# Antibody recognition of 60S ribosomal protein L38

The target is eukaryotic 60S ribosomal protein L38, whose residues carry no prefix: MPKQIHEIKDFLLTARRKDARSVRIKRAKGAVKFKVRCSRYLYTLCVHDADKANKLKQSLPPGLSVQEI

The starting binder is an antibody Fv, with heavy (H:) and light (L:) chains each numbered sequentially: VH: EVQLLESGGGLVQPGGSLRLSCAASGFTFSDYHMMWVRQAPGKGLEWVSSIFYDEGDTFYADTVKGRFTISRDNSKNTLYLQMNSLRAEDTAVYYCARISLGNFDDKDYWGQGTLVTVSS VL: QSALTQPASVSGSPGQSITISCTGTSSADLDYAFVSWYQQHPGKAPKLMIYDNSDRASGVSNRFSGSKSGNTASLTISGLQAEDEADYYCSSMNSGDKLVFGTGTKVTVL

In silico complex, binder last:
């Protein structure tokens, strides 16, 4: 099931869950979309500030598979 | 090639029952949540029910709750809809659909639909 | 459960741009929900065109664009062509994991 997350803190908490499987990052005009797949839900955060997006990418759990597309 | 093939539609009297099936192929069925969506003749789309990939939680539109039961058999790659206490307003084409957006996919897949007619 | 509100019909001439609106019910809030758009030709299953408010599905022409502002989402079709004549539905997922479709819009190419 797709779900939207609205805050970076909530996305980081979600990415640290034991059922978090992988993250995909898509850069588009005006926003960077971060998606974390958990067992039941695909959570999406839209980040509009490029510096905050780069900081978030660096803060992802080190054991989590991350793909930038 | 991803394919979804519905069956089990037909003519039934009010108060009757039908069981719809959807045979899935071309993908790992147990990785995907699934849903039923119906469309009454000349009308819009109405979501009916969804089921999680693991046969865990199920969700129903208020119009069918208590009368319809969604289920799946991951060993047979098949989705089901048991429809009981059928009413005239349940007359529709019933589509089986894969919930792809929950899995990084950017394309959906739907069956051709099966017609259910509830008439005296 | 309430359907999302769309105009019943929208028309345009070939080459023009048209926009289809999608509004939550009078009190429904799309502000924090992702909106998808589906195209349906007669006798066919729906086809996903737009997801996540503005992302095009695989194989969808860049003539199709989506946007959302507050409680209203929009689908814009630029360079209107005869094959764009179809029914269009918006949809969103509510907090109870229930999917809601819009009332549908028939697009006519004049």

Every outcome is a judgment of a predicted interface, so structures and outcomes alike are computed rather than measured.

## Step 1: L:Phe34→Tyr

With L:Phe34→Tyr, the design ranks far worse than its parent, the starting Fv. In the parent, this CDR-L1 ring rests against Gln4, Thr44 and Cys46 on the target's strands. The added hydroxyl may be hard to accommodate there, but the variant cannot be placed reliably on the target, so the cause is uncertain.

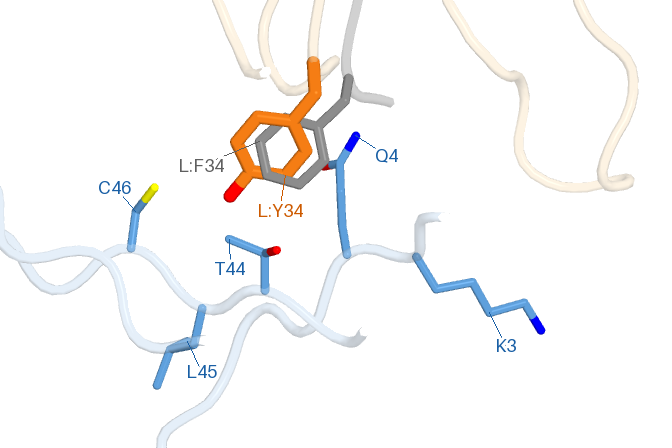
L:Phe34→Tyr near Gln4, Thr44 and Cys46, with the old side chain gray, the new one orange and target residues blue. Dashes in these pictures mark polar contacts in a single prediction; a bond that most other predictions lack is treated as absent in the text.

## Step 2: H:His33→Ile

The CDR-H1 mutation H:His33→Ile is predicted to be damaging. Histidine lies against Met1 and Arg40 and hydrogen-bonds to their backbones, whereas isoleucine only grazes Met1 and Arg37. The salt bridge from H:Asp54 to Arg40 also disappears, although H:Tyr53 gains a hydrogen bond to Arg37. The site appears to need polar atoms that a hydrocarbon side chain cannot supply.

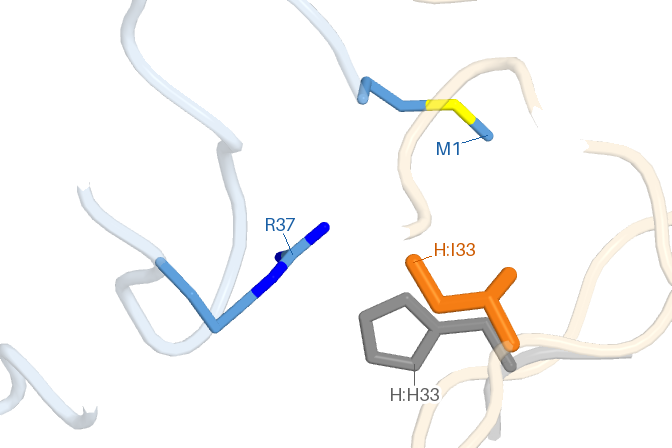
H:His33→Ile near Met1 and Arg37, with the parent laid onto the new pose.

## Step 3: L:Ser54→Asp

L:Ser54→Asp ranks better and becomes the parent. The CDR-L2 serine scarcely reaches Lys33, while aspartate forms a salt bridge with it. The gain probably comes from giving a nearby positive charge a partner with little added bulk.

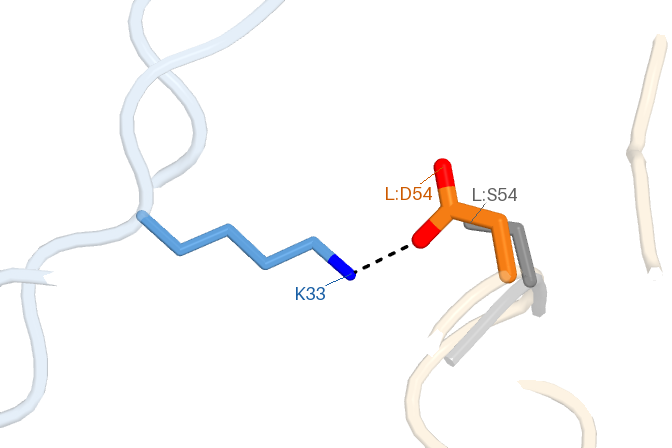
L:Ser54→Asp beside Lys33.

## Step 4: L:Phe34→Tyr

On the new parent, L:Phe34→Tyr ranks worse. Tyrosine touches Pro2 instead of Gln4, Thr44 and Cys46, and H:Ile99 parts from Met1. Contacts gained elsewhere, including a salt bridge from L:Asp52 to Lys33, apparently do not make up for the ring's lost seat.

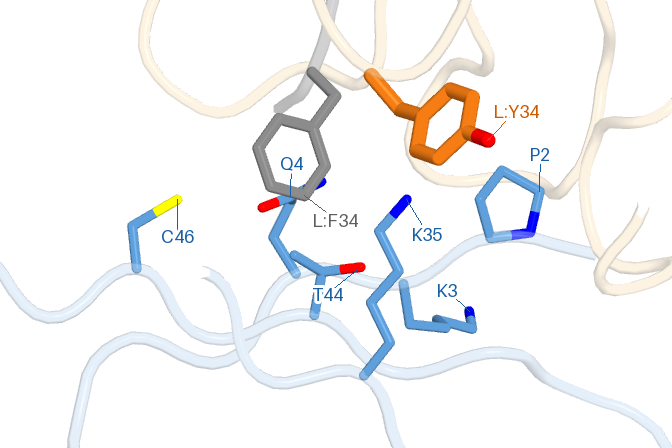
L:Phe34→Tyr with Pro2, Gln4, Thr44 and Cys46.

## Step 5: H:Ser50→Trp

H:Ser50→Trp, in CDR-H2, is predicted to be severely damaging. Tryptophan presses against Met1, which serine only brushes. However, Met1 loses its hydrogen bond with H:His33 and its contact with H:Phe52, and L:Phe34 leaves Cys46. The large indole seems to crowd the existing arrangement around the target's N-terminus.

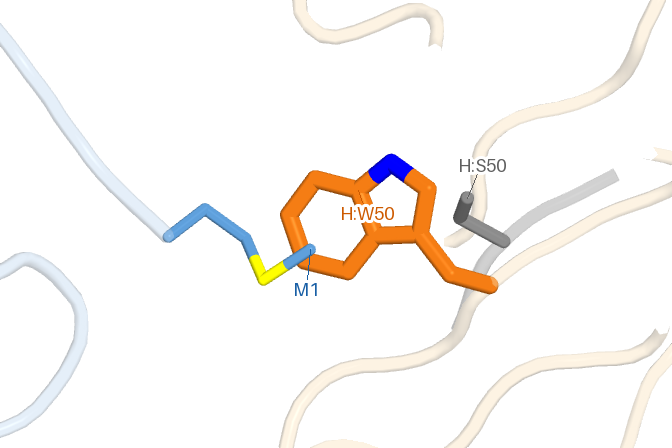
H:Ser50→Trp beside Met1.

## Step 6: H:Asp54→Gln and H:Gly56→Glu

Together, H:Asp54→Gln and H:Gly56→Glu rank far worse than the parent. In CDR-H2, the aspartate forms a salt bridge with Arg40, and the glycine lies just within its reach. Neither replacement holds a consistent target contact, and H:His33 also lets go of Arg40. An acid at H:56 thus does not appear to replace one at H:54, although losing glycine's backbone freedom could also matter. The two effects cannot be separated.

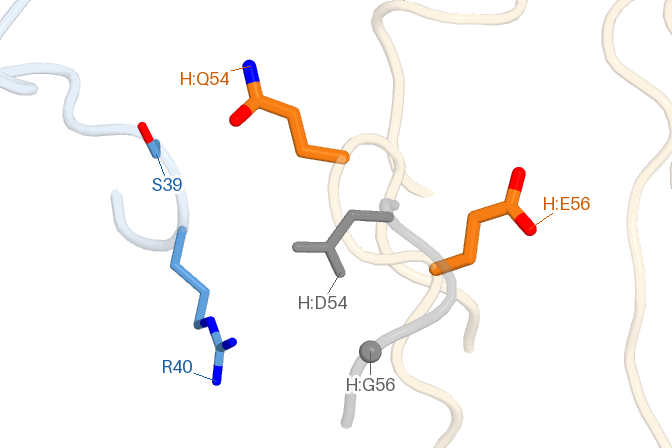
H:Asp54→Gln and H:Gly56→Glu near Ser39 and Arg40.

## Step 7: H:Ile99→Arg

The variant carrying H:Ile99→Arg ranks far worse. The CDR-H3 isoleucine offers Met1 a nonpolar surface, and with arginine the prediction settles on no dependable binding mode. A long, positive side chain plausibly suits neither the methionine nor this lysine- and arginine-rich face.

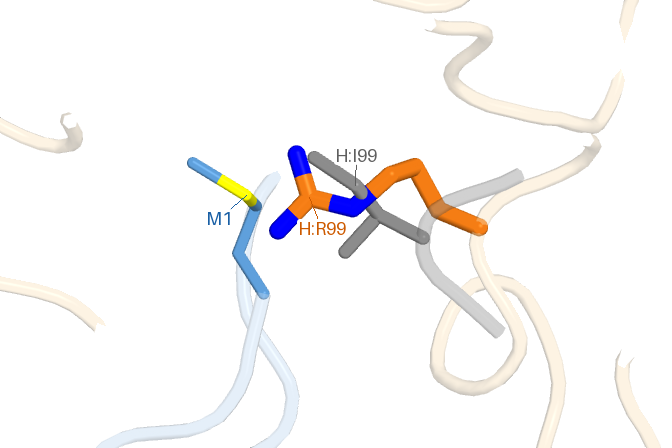
H:Ile99→Arg beside Met1.

## Step 8: H:Phe52→Tyr and L:Asp52→Lys

Combining H:Phe52→Tyr with L:Asp52→Lys is predicted to be highly damaging. In the parent, H:Phe52 nestles among Met1, Arg40 and Tyr41, while L:Asp52 makes a salt bridge with Lys35 and a backbone hydrogen bond to Lys33. The variant's placement is too uncertain to assign contacts. Reversing a charge beside these lysines is a likely liability, but the new hydroxyl may contribute too.

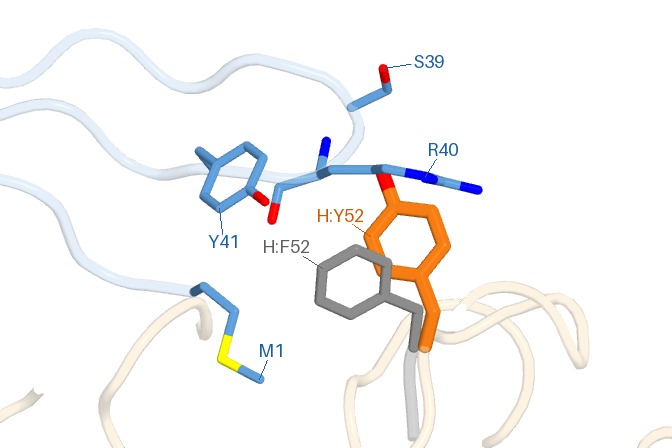
H:Phe52→Tyr near Met1, Arg40 and Tyr41, with the variant laid onto the parent's pose.

## Step 9: H:Gly102→Thr and H:Phe104→Trp

The CDR-H3 pair H:Gly102→Thr and H:Phe104→Trp ranks worse. Where glycine makes only glancing contact, threonine lies against Met1 and Pro2 and forms a main-chain hydrogen bond with Met1. Tryptophan keeps the phenylalanine's contacts with Arg24, Lys35, Arg37 and Leu42, and trades Ser22 for Val23 and Val36. H:Ile99 loses touch with Met1, but otherwise the contacts do not explain the decline.

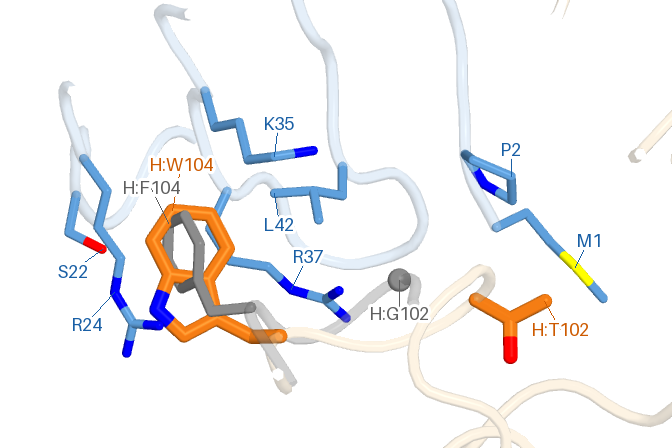
H:Gly102→Thr and H:Phe104→Trp with Met1, Pro2, Arg24, Lys35, Arg37 and Leu42.

## Step 10: L:Asp54→Gly and L:Asp55→Asn

With L:Asp54→Gly and L:Asp55→Asn, the design ranks far worse. Both aspartates pair with Lys33 in the parent, and L:Asp55 also pairs with Lys26. Without them, no trustworthy complex emerges. Lost charge complementarity is the likely reason and agrees with step 3, though each mutation's share is unknown.

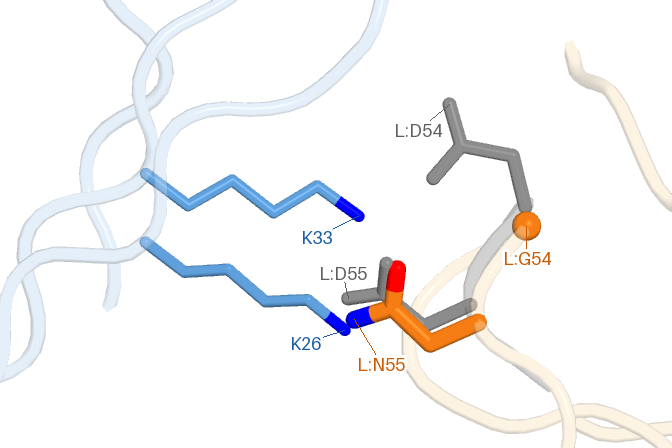
L:Asp54→Gly and L:Asp55→Asn near Lys26 and Lys33, with the variant laid onto the parent's pose.

## Step 11: L:Met93→Phe

L:Met93→Phe is predicted to be advantageous and is carried forward. Both side chains reach from CDR-L3 to Met1 and Pro2, and in the variant L:Asp97 also touches Met1. Since L:93 keeps the same partners, the benefit may lie in shape, with a rigid ring giving firmer support than a flexible methionine.

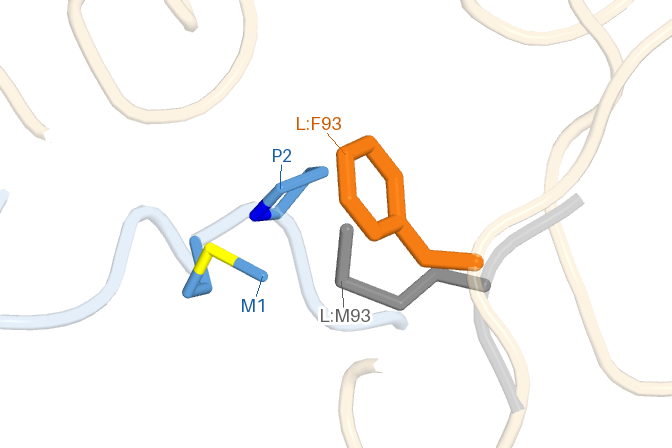
L:Met93→Phe beside Met1 and Pro2.

## Step 12: H:Leu101→Glu and H:Asn103→Asp

Introducing H:Leu101→Glu and H:Asn103→Asp gives a design that ranks better and becomes the parent. The old CDR-H3 residues merely skim the target around Leu42. Glutamate forms a salt bridge with Arg37, hydrogen-bonds to the Met1 backbone and lies along Met1 and Leu42. Aspartate pairs with Arg24 and also touches Leu42.

Their neighbors adjust: H:Gly102 gains a backbone hydrogen bond to Lys35, and H:Phe104 exchanges Arg37 and Leu42 for Lys26 and Lys33. Matching acids to the arginines probably drives the gain, which cannot be assigned to either mutation alone.

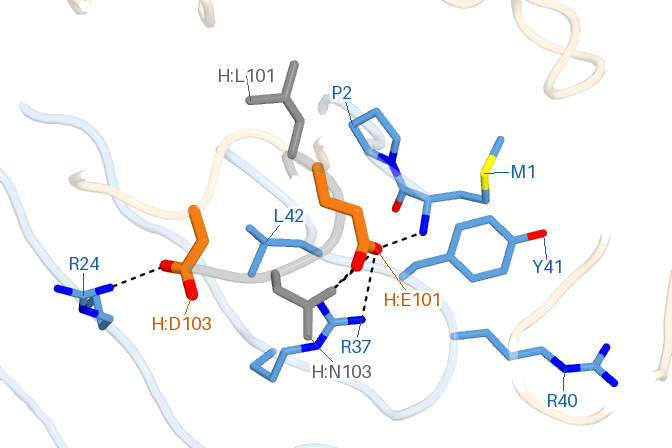
H:Leu101→Glu and H:Asn103→Asp with Met1, Arg24, Arg37 and Leu42.

## Step 13: H:His33→Ile

In this background, H:His33→Ile ranks worse. Isoleucine keeps contact with Met1 but lacks histidine's hydrogen bonds to the Met1 and Arg40 backbones. H:Tyr53 also separates from Ser39 and Arg40, and H:Phe52 from Tyr41. Taken with step 2, this suggests that histidine helps hold the target's Arg40 loop against CDR-H2.

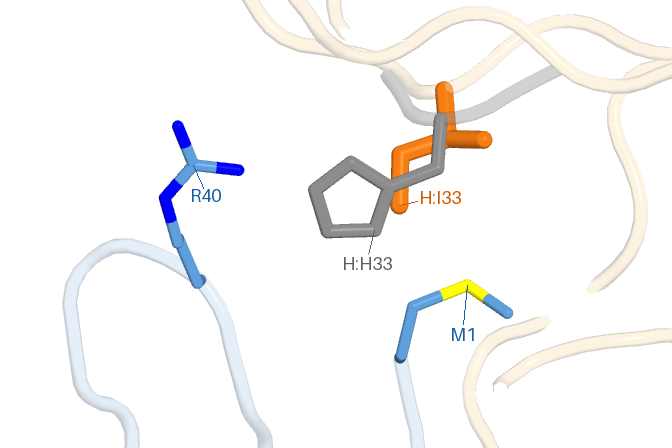
H:His33→Ile near Met1 and Arg40.

## Step 14: L:Phe34→Tyr

Applied to the current parent, L:Phe34→Tyr is predicted to be damaging. Tyrosine retains Gln4 and Thr44 but loses Cys46, and the backbone hydrogen bond of L:Tyr32 moves from His6 to Gln4. Cys46 is lost in step 4 as well, which suggests that the hydroxyl keeps the ring from settling fully onto this patch.

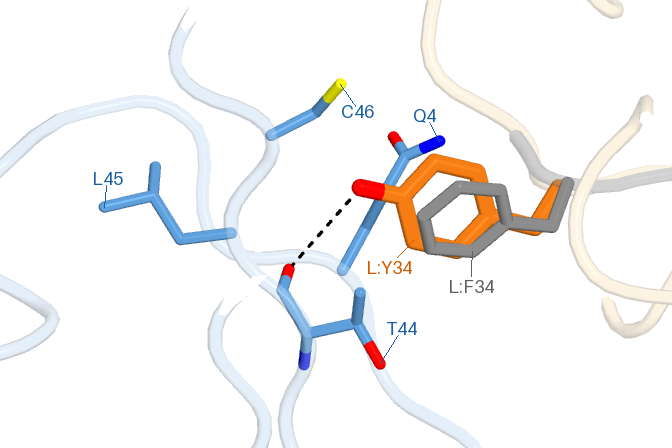
L:Phe34→Tyr near Gln4, Thr44, Leu45 and Cys46.

## Step 15: H:Ile99→Pro

H:Ile99→Pro ranks far worse than the parent. Isoleucine supports Met1, whereas proline makes no lasting target contact. Met1 also loses its hydrogen bond with H:His33 and its packing against H:Glu101, while H:Asp103 picks up Lys26. Proline's constrained backbone may reshape CDR-H3, but the simplest reading shared with step 7 is that neither replacement supports Met1 as isoleucine does.

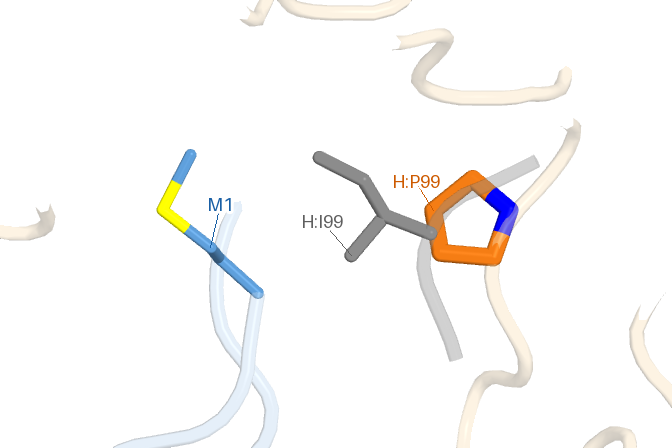
H:Ile99→Pro beside Met1.

## The final design

The best design is that of step 12, which ranks far better than the start and has a confidently predicted interface. It carries L:Ser54→Asp, L:Met93→Phe, H:Leu101→Glu and H:Asn103→Asp.

Its sequence is: VH: EVQLLESGGGLVQPGGSLRLSCAASGFTFSDYHMMWVRQAPGKGLEWVSSIFYDEGDTFYADTVKGRFTISRDNSKNTLYLQMNSLRAEDTAVYYCARISEGDFDDKDYWGQGTLVTVSS VL: QSALTQPASVSGSPGQSITISCTGTSSADLDYAFVSWYQQHPGKAPKLMIYDNDDRASGVSNRFSGSKSGNTASLTISGLQAEDEADYYCSSFNSGDKLVFGTGTKVTVL

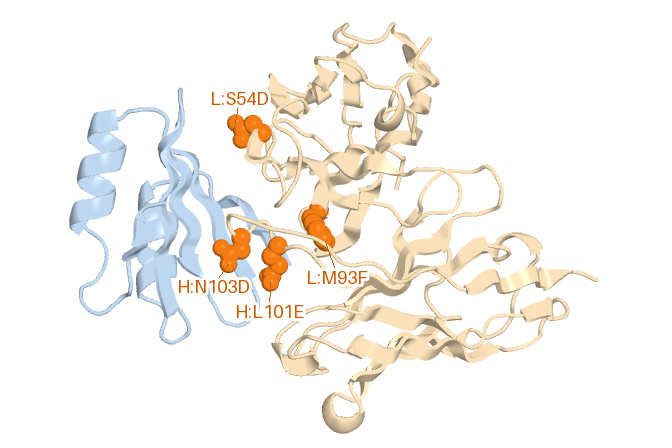
The final complex, with the target pale blue, the binder pale orange and side chains that differ from the start as orange spheres.

## What this target wants from a binder

The predictions favor a close-fitting cradle for Met1. H:Phe52, H:Ile99 and L:Phe93 supply its nonpolar surfaces, and H:His33 hydrogen-bonds to the backbones of Met1 and Arg40. At L:34, phenylalanine is preferred to tyrosine against Gln4, Thr44 and Cys46.

Across the rest of the site, they favor acids placed within reach of particular basic residues. H:Asp54 and H:Asp57 meet Arg40, H:Glu101 meets Arg37, H:Asp103 meets Arg24, and L:Asp97 meets Lys3. The aspartates at L:52, L:54 and L:55 together cover Lys26, Lys33 and Lys35.

They disfavor tryptophan at H:50, isoleucine at H:33, and arginine or proline at H:99. Paired mutations that remove, move or reverse the acidic charges also rank worse, as does enlarging H:102 and H:104 together. Added contact alone is not enough: the changes predicted to improve binding refine the fit or add charge partners while keeping the cradle around Met1 intact.